Trp91 of the target, a bacterial PqqA binding protein, sat in a loop beside a hydrophobic patch formed by Val36 and Leu38 on a strand and Phe82 and Ile85 on a helix. The binder was a 120-residue nanobody, and both chains are numbered sequentially. All structures and binding outcomes here were computed, not measured.

Target sequence: MAALTTQTIVRLTPTYRLQWEPVQNAYVLLYPEGMVTLNATAGEILTRCDGMHRVAEIIADLQRLYPETDAATHLSADVLEFMEIARNEGWLRTV

Starting nanobody: QVQLQESGGGLVQPGGSLRLSCTASESFLFIDYMGWYRQISGKERELVARIETMAGGTDYSDSVKGRFTITRDNTKNTVYLQMNSLKRGDTAVYYCNALKSLYGPPENIWGQGTQVTVSS

Predicted starting complex, target first:
Amino acid sequence: MAALTTQTIVRLTPTYRLQWEPVQNAYVLLYPEGMVTLNATAGEILTRCDGMHRVAEIIADLQRLYPETDAATHLSADVLEFMEIARNEGWLRTV
Amino acid sequence: QVQLQESGGGLVQPGGSLRLSCTASESFLFIDYMGWYRQISGKERELVARIETMAGGTDYSDSVKGRFTITRDNTKNTVYLQMNSLKRGDTAVYYCNALKSLYGPPENIWGQGTQVTVSS
Repeated sequence: MAALTTQTIVRLTPTYRLQWEPVQNAYVLLYPEGMVTLNATAGEILTRCDGMHRVAEIIADLQRLYPETDAATHLSADVLEFMEIARNEGWLRTV
Repeated sequence: QVQLQESGGGLVQPGGSLRLSCTASESFLFIDYMGWYRQISGKERELVARIETMAGGTDYSDSVKGRFTITRDNTKNTVYLQMNSLKRGDTAVYYCNALKSLYGPPENIWGQGTQVTVSS
């Protein structure tokens, strides 16, 4: 399985549903056997994994959300690392 | 495993200043908050200051507002606590803390602690 790059297009695996939970004040990822609570940044990443955008485009959008972070190398590497984790967990797939 | 490397601290006279730093072994993307708690002798740890690592929002205890400032440098995975107008009551061990919760249950990570002594 090839490593994800900034040119990869990713989507949430159809058995998972990303949802904002007001009671928890958090994003959650729902699936048939349960749920995963996410931090705000993980939720913002996954909500953009729509099968229509490259990782590079998602990173650019996240930079607008977090303008005081160093966007260049640091954010890109971190987002790719998270997406690899998410793919290994079965939450994401490549298009 | 996230590790926290602390530096700073020491002995200072009342009215003086110190700066603490704390560097995480992981990127701030994986950390919700970083900051400091302190333990004054004979008391439980109390929040001093914390910062949302990505969004930048800050939270201070009332006892330090206006005197202490927390900042972050995401490129170095480091937070700084500038402590001005120090008082004898600020003498404590200061523990860096990170709240890691990218996904799943939140996990508190603690540094080894840094002594700050305010004495003439």

Each mutant was made from the best design so far, called the template, and compared with it. Mutations always refer to the binder.

## Mutant 1: L29I, L102S, Y103G

Binder Leu29 in CDR1 touched target Thr41 and Asp78. In CDR3, Leu102 met target Asn39 and Phe82, and Tyr103 covered Val36, Ile85 and Trp91. With these mutations, predicted binding came out far weaker. No reliable pose emerged, perhaps because two large neighboring side chains were lost together.

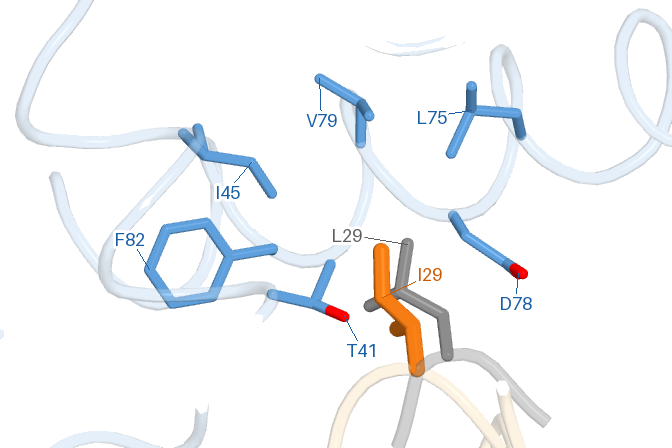
L29I near target Thr41, Asp78 and Phe82, with the old side chain gray, the new one orange and target residues blue. These views use one predicted model apiece and draw its polar contacts as dashes; the description keeps to bonds found in a majority of the models.

## Mutant 2: Y103G

Here binder Tyr103 alone was removed from target Val36, Ile85 and Trp91. The result was a predicted gain in affinity, and this became the template. Gly103 formed a backbone hydrogen bond with target Thr37, while binder Leu29 and Phe30 reached Phe82. Resettling of the loops may have outweighed the lost ring.

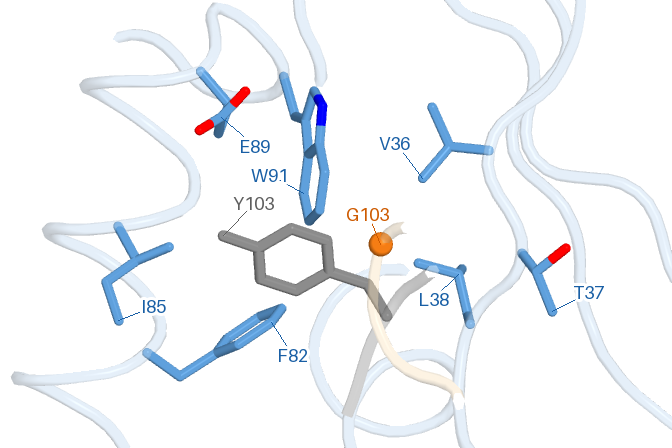
Y103G near target Val36, Thr37 and Trp91.

## Mutant 3: L102Y

Binder Leu102 now rested against target Leu38, Phe82 and Trp91. Introduced into the template, L102Y produced a large predicted loss, with no dependable pose. With glycine next door, leucine may have filled a recess that tyrosine could not fit.

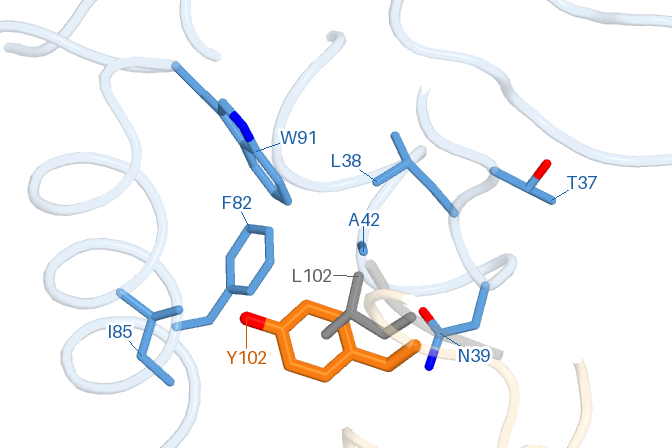
L102Y near target Leu38, Phe82 and Trp91.

## Mutant 4: T53P, L102Y, G103F

Binder Thr53 in CDR2 had no lasting contact, Leu102 lay on the hydrophobic patch, and Gly103 bonded to target Thr37. Versus the template, this mutant was predicted to bind better, and all three mutations were kept.

The pose shifted. Tyr102 paired its backbone with target Asn39 and lay on Phe82 and Ile85, while Phe103 covered Val36, Leu38, Ile85, Glu89 and Trp91. Pro53 remained out of contact. The two rings plausibly shared the patch, so the value of Tyr102 seemed to depend on its surroundings, though no single mutation could be credited.

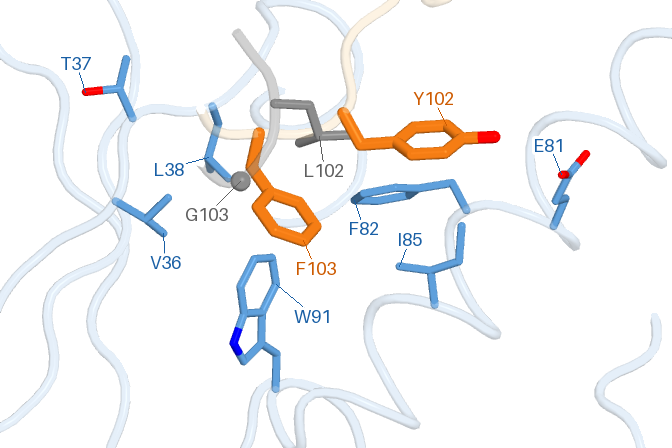
L102Y and G103F near target Val36, Phe82, Ile85 and Trp91.

## Mutant 5: M54T

Binder Met54 in CDR2 leaned on target Tyr66. For the binder carrying M54T, modeled association was disfavored relative to the template. Threonine still touched Tyr66, but its short, polar side chain probably covered the ring less well.

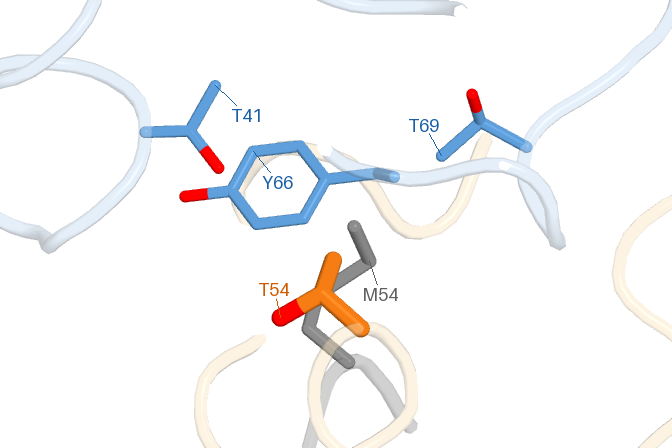
M54T near target Tyr66 and Thr69.

## Mutant 6: D32T

Binder Asp32 in CDR1 hydrogen-bonded to target Asn39. Modeling suggested that affinity was roughly retained upon D32T, and the template stayed. Threonine only grazed Asn39, so that bond apparently contributed little.

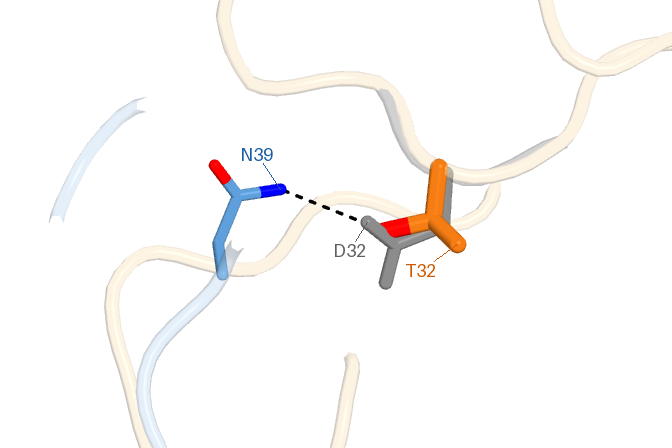
D32T near target Asn39.

## Mutant 7: D32T, G57S, F103Y

Binder Asp32 bonded to target Asn39, Gly57 in CDR2 had no stable contact, and Phe103 covered the patch around Trp91. With these mutations, predicted binding came out about equal, and none was kept. Tyr103 gained a hydrogen bond to target Glu89 but lost Ile85, possibly an even trade. Thr32 again only brushed Asn39, and Ser57 stayed clear.

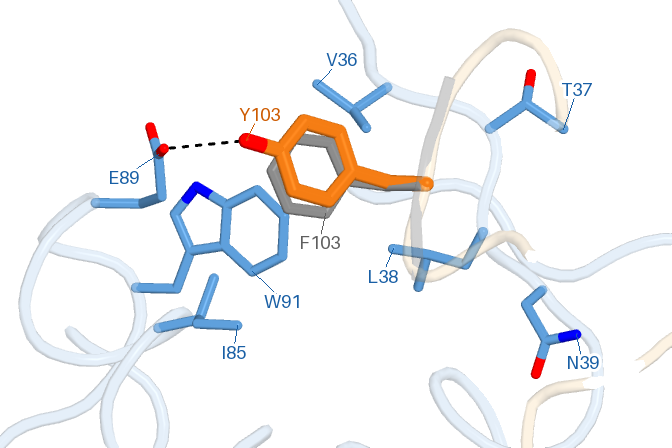
F103Y near target Ile85, Glu89 and Trp91.

## Mutant 8: F30G, Y102A, F103H

Binder Phe30 in CDR1 lay against target Thr41, Ala42, Ile45, Asp78 and Phe82, while Tyr102 and Phe103 covered the adjoining patch. Predicted affinity fell steeply, and no credible pose was found. Removing two rings and making a third polar probably sacrificed too much nonpolar surface.

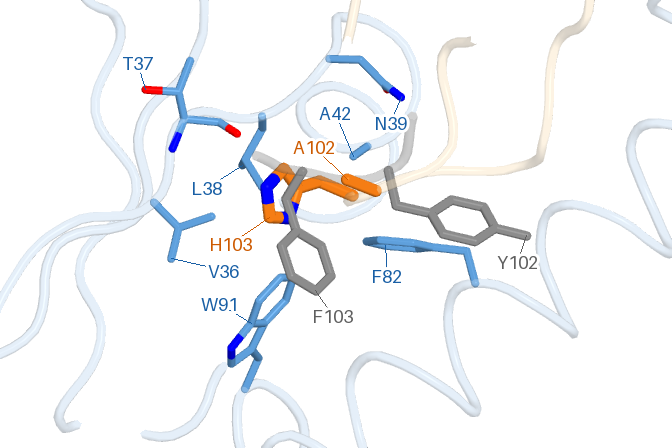
F103H and Y102A near target Val36, Phe82 and Trp91.

## Mutant 9: S27N

Binder Ser27 in CDR1 hydrogen-bonded to target Asp78 through both backbone and side chain. Introduced into the template, S27N produced a large loss in computed binding. Asparagine kept a bond to Asp78, but the backbone bond disappeared and binder Phe103 left target Leu38. The extra bulk may have displaced the binder.

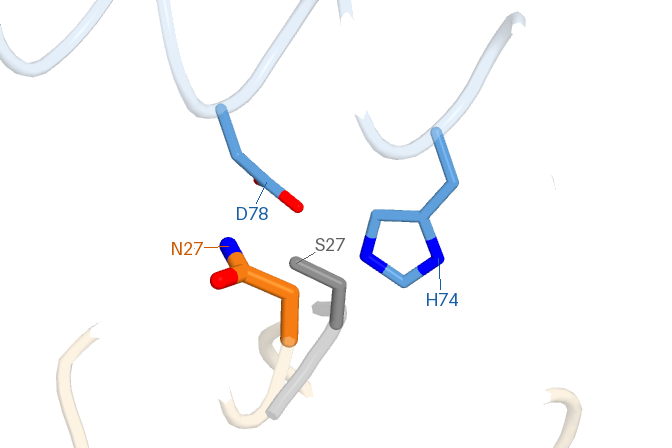
S27N near target His74 and Asp78.

## Mutant 10: L29S, F103H, G104P

Binder Leu29 nestled against target Thr41, Tyr66 and Leu75, Phe103 covered the patch, and Gly104 paired its backbone with Thr37. Versus the template, this mutant was predicted to bind far worse.

In a shifted pose, Ser29 bonded to target Asp78 but left Tyr66 and Leu75, and His103 kept only Glu89 and Trp91. Pro104, which has no backbone NH, touched Val36 and lost the Thr37 bond. Any of these losses could have mattered.

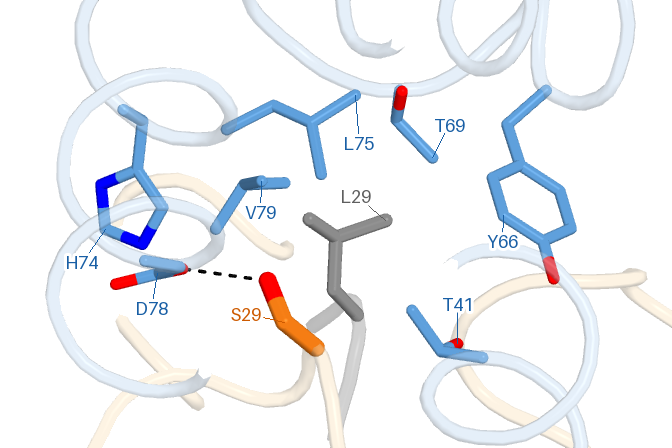
L29S near target Tyr66, Leu75 and Asp78.

## Mutant 11: N108D

Binder Asn108 in CDR3 had no persistent target contact. For the binder carrying N108D, predicted association was on par with the template, which was retained. Aspartate also stayed off the target, consistent with a tolerant position.

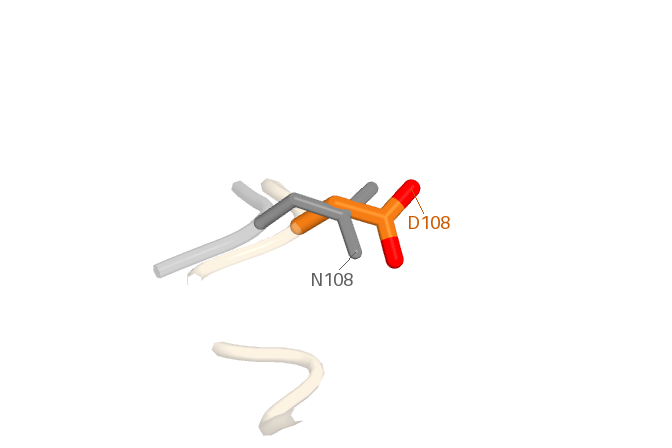
N108D, with no target residue close enough to be drawn.

## Mutant 12: L29A, F30Y, S101L

Binder Leu29 and Phe30 sat against the target helices on either side of Thr41, and Ser101 in CDR3 skimmed Asn39. Modeling suggested that the binder lost much of its affinity upon these mutations, and it had no trustworthy pose. Shortening Leu29 or burying a hydroxyl at position 30 may have unseated CDR1.

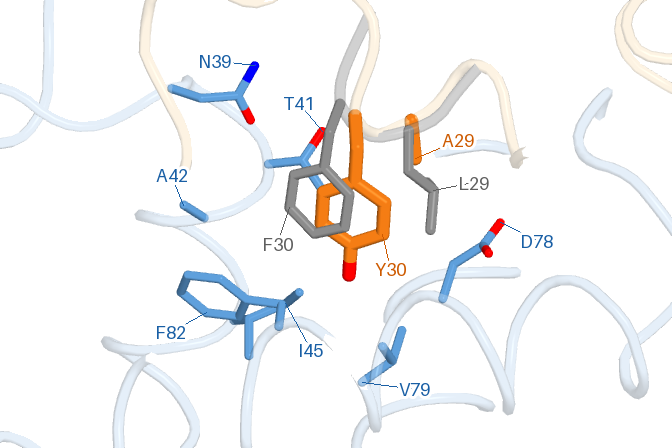
F30Y and L29A, overlaid on the template's pose, near target Thr41, Ile45 and Phe82.

## Mutant 13: G57S, G104E, N108D

Binder Gly57 and Asn108 lacked steady contacts, and Gly104 paired its backbone with target Thr37. With these mutations, predicted binding came out stronger, and all three entered the template.

Glu104 kept the backbone bond and added packing against Thr37. Binder Tyr102 gained a hydrogen bond to target Glu81, although Phe103 lost Ile85 and Glu89. Ser57 and Asp108 stayed off the target, which made G104E the likeliest contributor, but it was never tested alone.

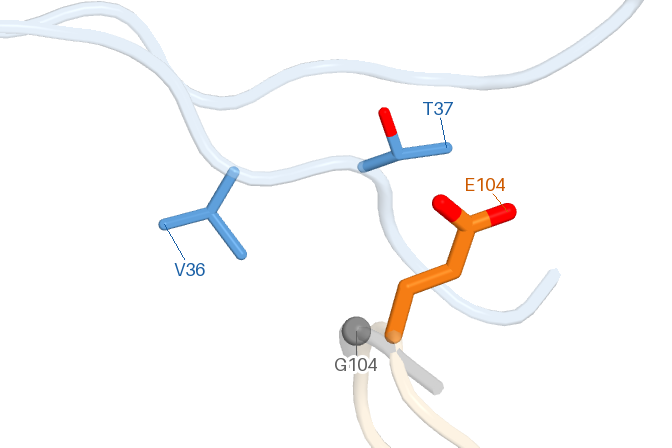
G104E near target Val36 and Thr37.

## Mutant 14: L29E, F30Y, Y102P

Binder Leu29 and Phe30 lay against the target helices, and Tyr102 engaged Asn39, Glu81, Phe82 and Ile85. The outcome was a large predicted loss of affinity, without a convincing pose. Glutamate would bring negative charge near target Asp78, and proline would remove both a ring and a backbone donor.

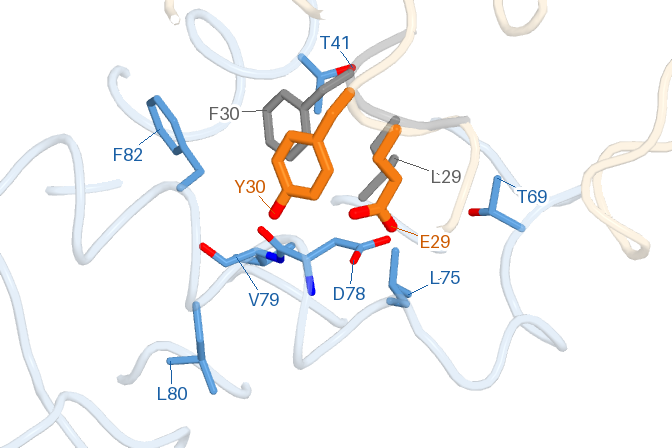
F30Y and L29E, overlaid on the template's pose, near target Leu75, Asp78 and Phe82.

## Mutant 15: Y102L

Binder Tyr102 bonded to target Asn39 and Glu81 and covered Phe82 and Ile85. Introduced into the template, Y102L produced a large drop in predicted binding. Leucine touched target Leu38 and Phe82 but made neither hydrogen bond, and binder Ser27 lost its backbone bond to Asp78. Beside Phe103, tyrosine appeared to help set the whole pose.

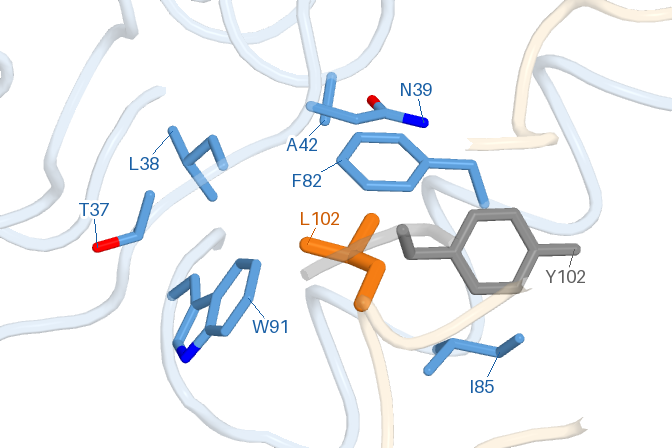
Y102L near target Leu38, Asn39 and Phe82.

## Mutant 16: S27K

Binder Ser27 still held target Asp78 by backbone and side chain. Versus the template, S27K was predicted to bind far worse, and no reliable pose formed. Although lysine complements the charge of aspartate, this spot probably required something small.

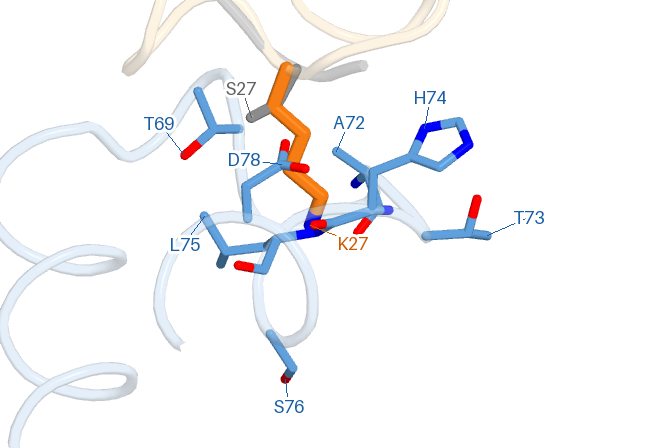
S27K, overlaid on the template's pose, near target His74 and Asp78.

## Mutant 17: S27R, D32L, F103L

Binder Ser27 and Asp32 bonded to target Asp78 and Asn39, respectively, and Phe103 touched Val36, Leu38 and Trp91. For this mutant, modeled association was strongly disfavored, and the pose was uncertain. Arginine fitted the pattern of larger residues faring poorly at position 27, though the other mutations may have contributed.

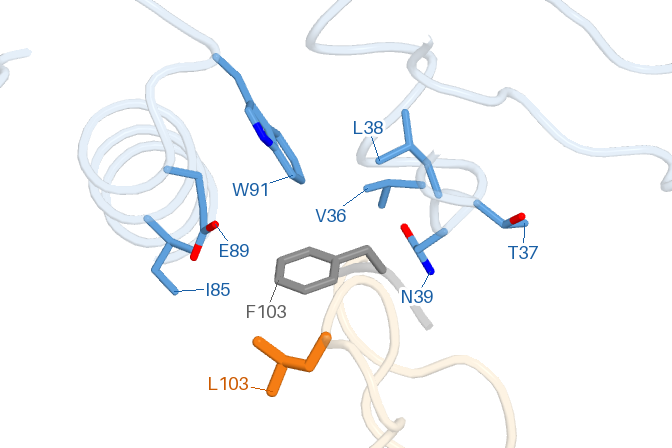
F103L, overlaid on the template's pose, near target Val36, Leu38 and Trp91.

## Mutant 18: K100S, Y102G, E104S

In the binder's CDR3, Lys100 grazed target Glu81, Tyr102 spanned Asn39 to Ile85, and Glu104 lay along Thr37. Modeling suggested a large loss of affinity, again with no dependable pose. Losing the tyrosine was a plausible cause, given the result for Y102L.

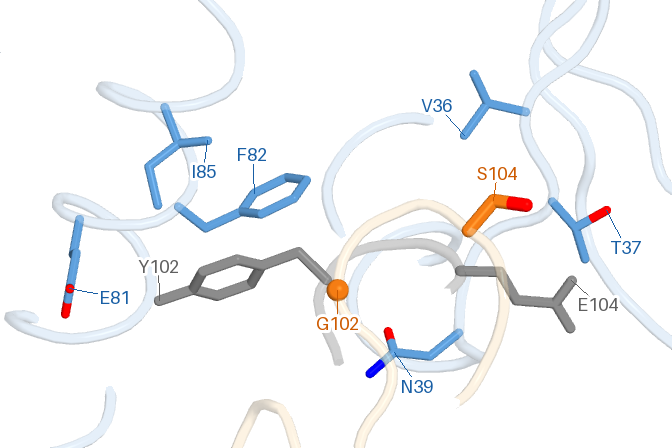
Y102G and E104S near target Thr37, Glu81 and Phe82.

## The best design and the target's preferences

Mutant 13 was the best overall, differing from the start by T53P, G57S, L102Y, Y103F, G104E and N108D. It was predicted to bind far better than the starting nanobody, with moderate confidence in the modeled interface.

Final sequence: QVQLQESGGGLVQPGGSLRLSCTASESFLFIDYMGWYRQISGKERELVARIEPMAGSTDYSDSVKGRFTITRDNTKNTVYLQMNSLKRGDTAVYYCNALKSYFEPPEDIWGQGTQVTVSS

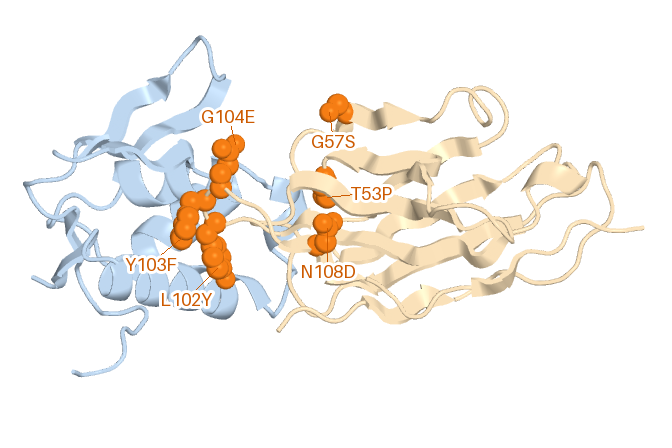
The final complex, with the target pale blue, the binder pale orange and side chains that differ from the start as orange spheres.

In CDR3, the predictions favored adjacent aromatic residues: Tyr102 on target Phe82 and Ile85, with its hydroxyl available to Glu81, and Phe103 on Val36, Leu38 and Trp91. Tyrosine appeared tolerable at 103, while tyrosine at 102 fared badly beside glycine. The best model also paired the backbones of binder residues 102 and 104 with target Asn39 and Thr37, which argued against proline at either position.

Elsewhere, the predictions favored a small hydrogen-bonding Ser27 at target Asp78 and the longer, nonpolar Met54 on Tyr66. Hydrophobic Leu29 and Phe30 appeared to anchor CDR1 on the helices, although they were only ever changed alongside other residues. Binder positions 32 and 108 accepted the polar replacements tried singly. The changes to avoid were enlarging Ser27, shortening Met54 and stripping the rings from the aromatic pair once it was in place.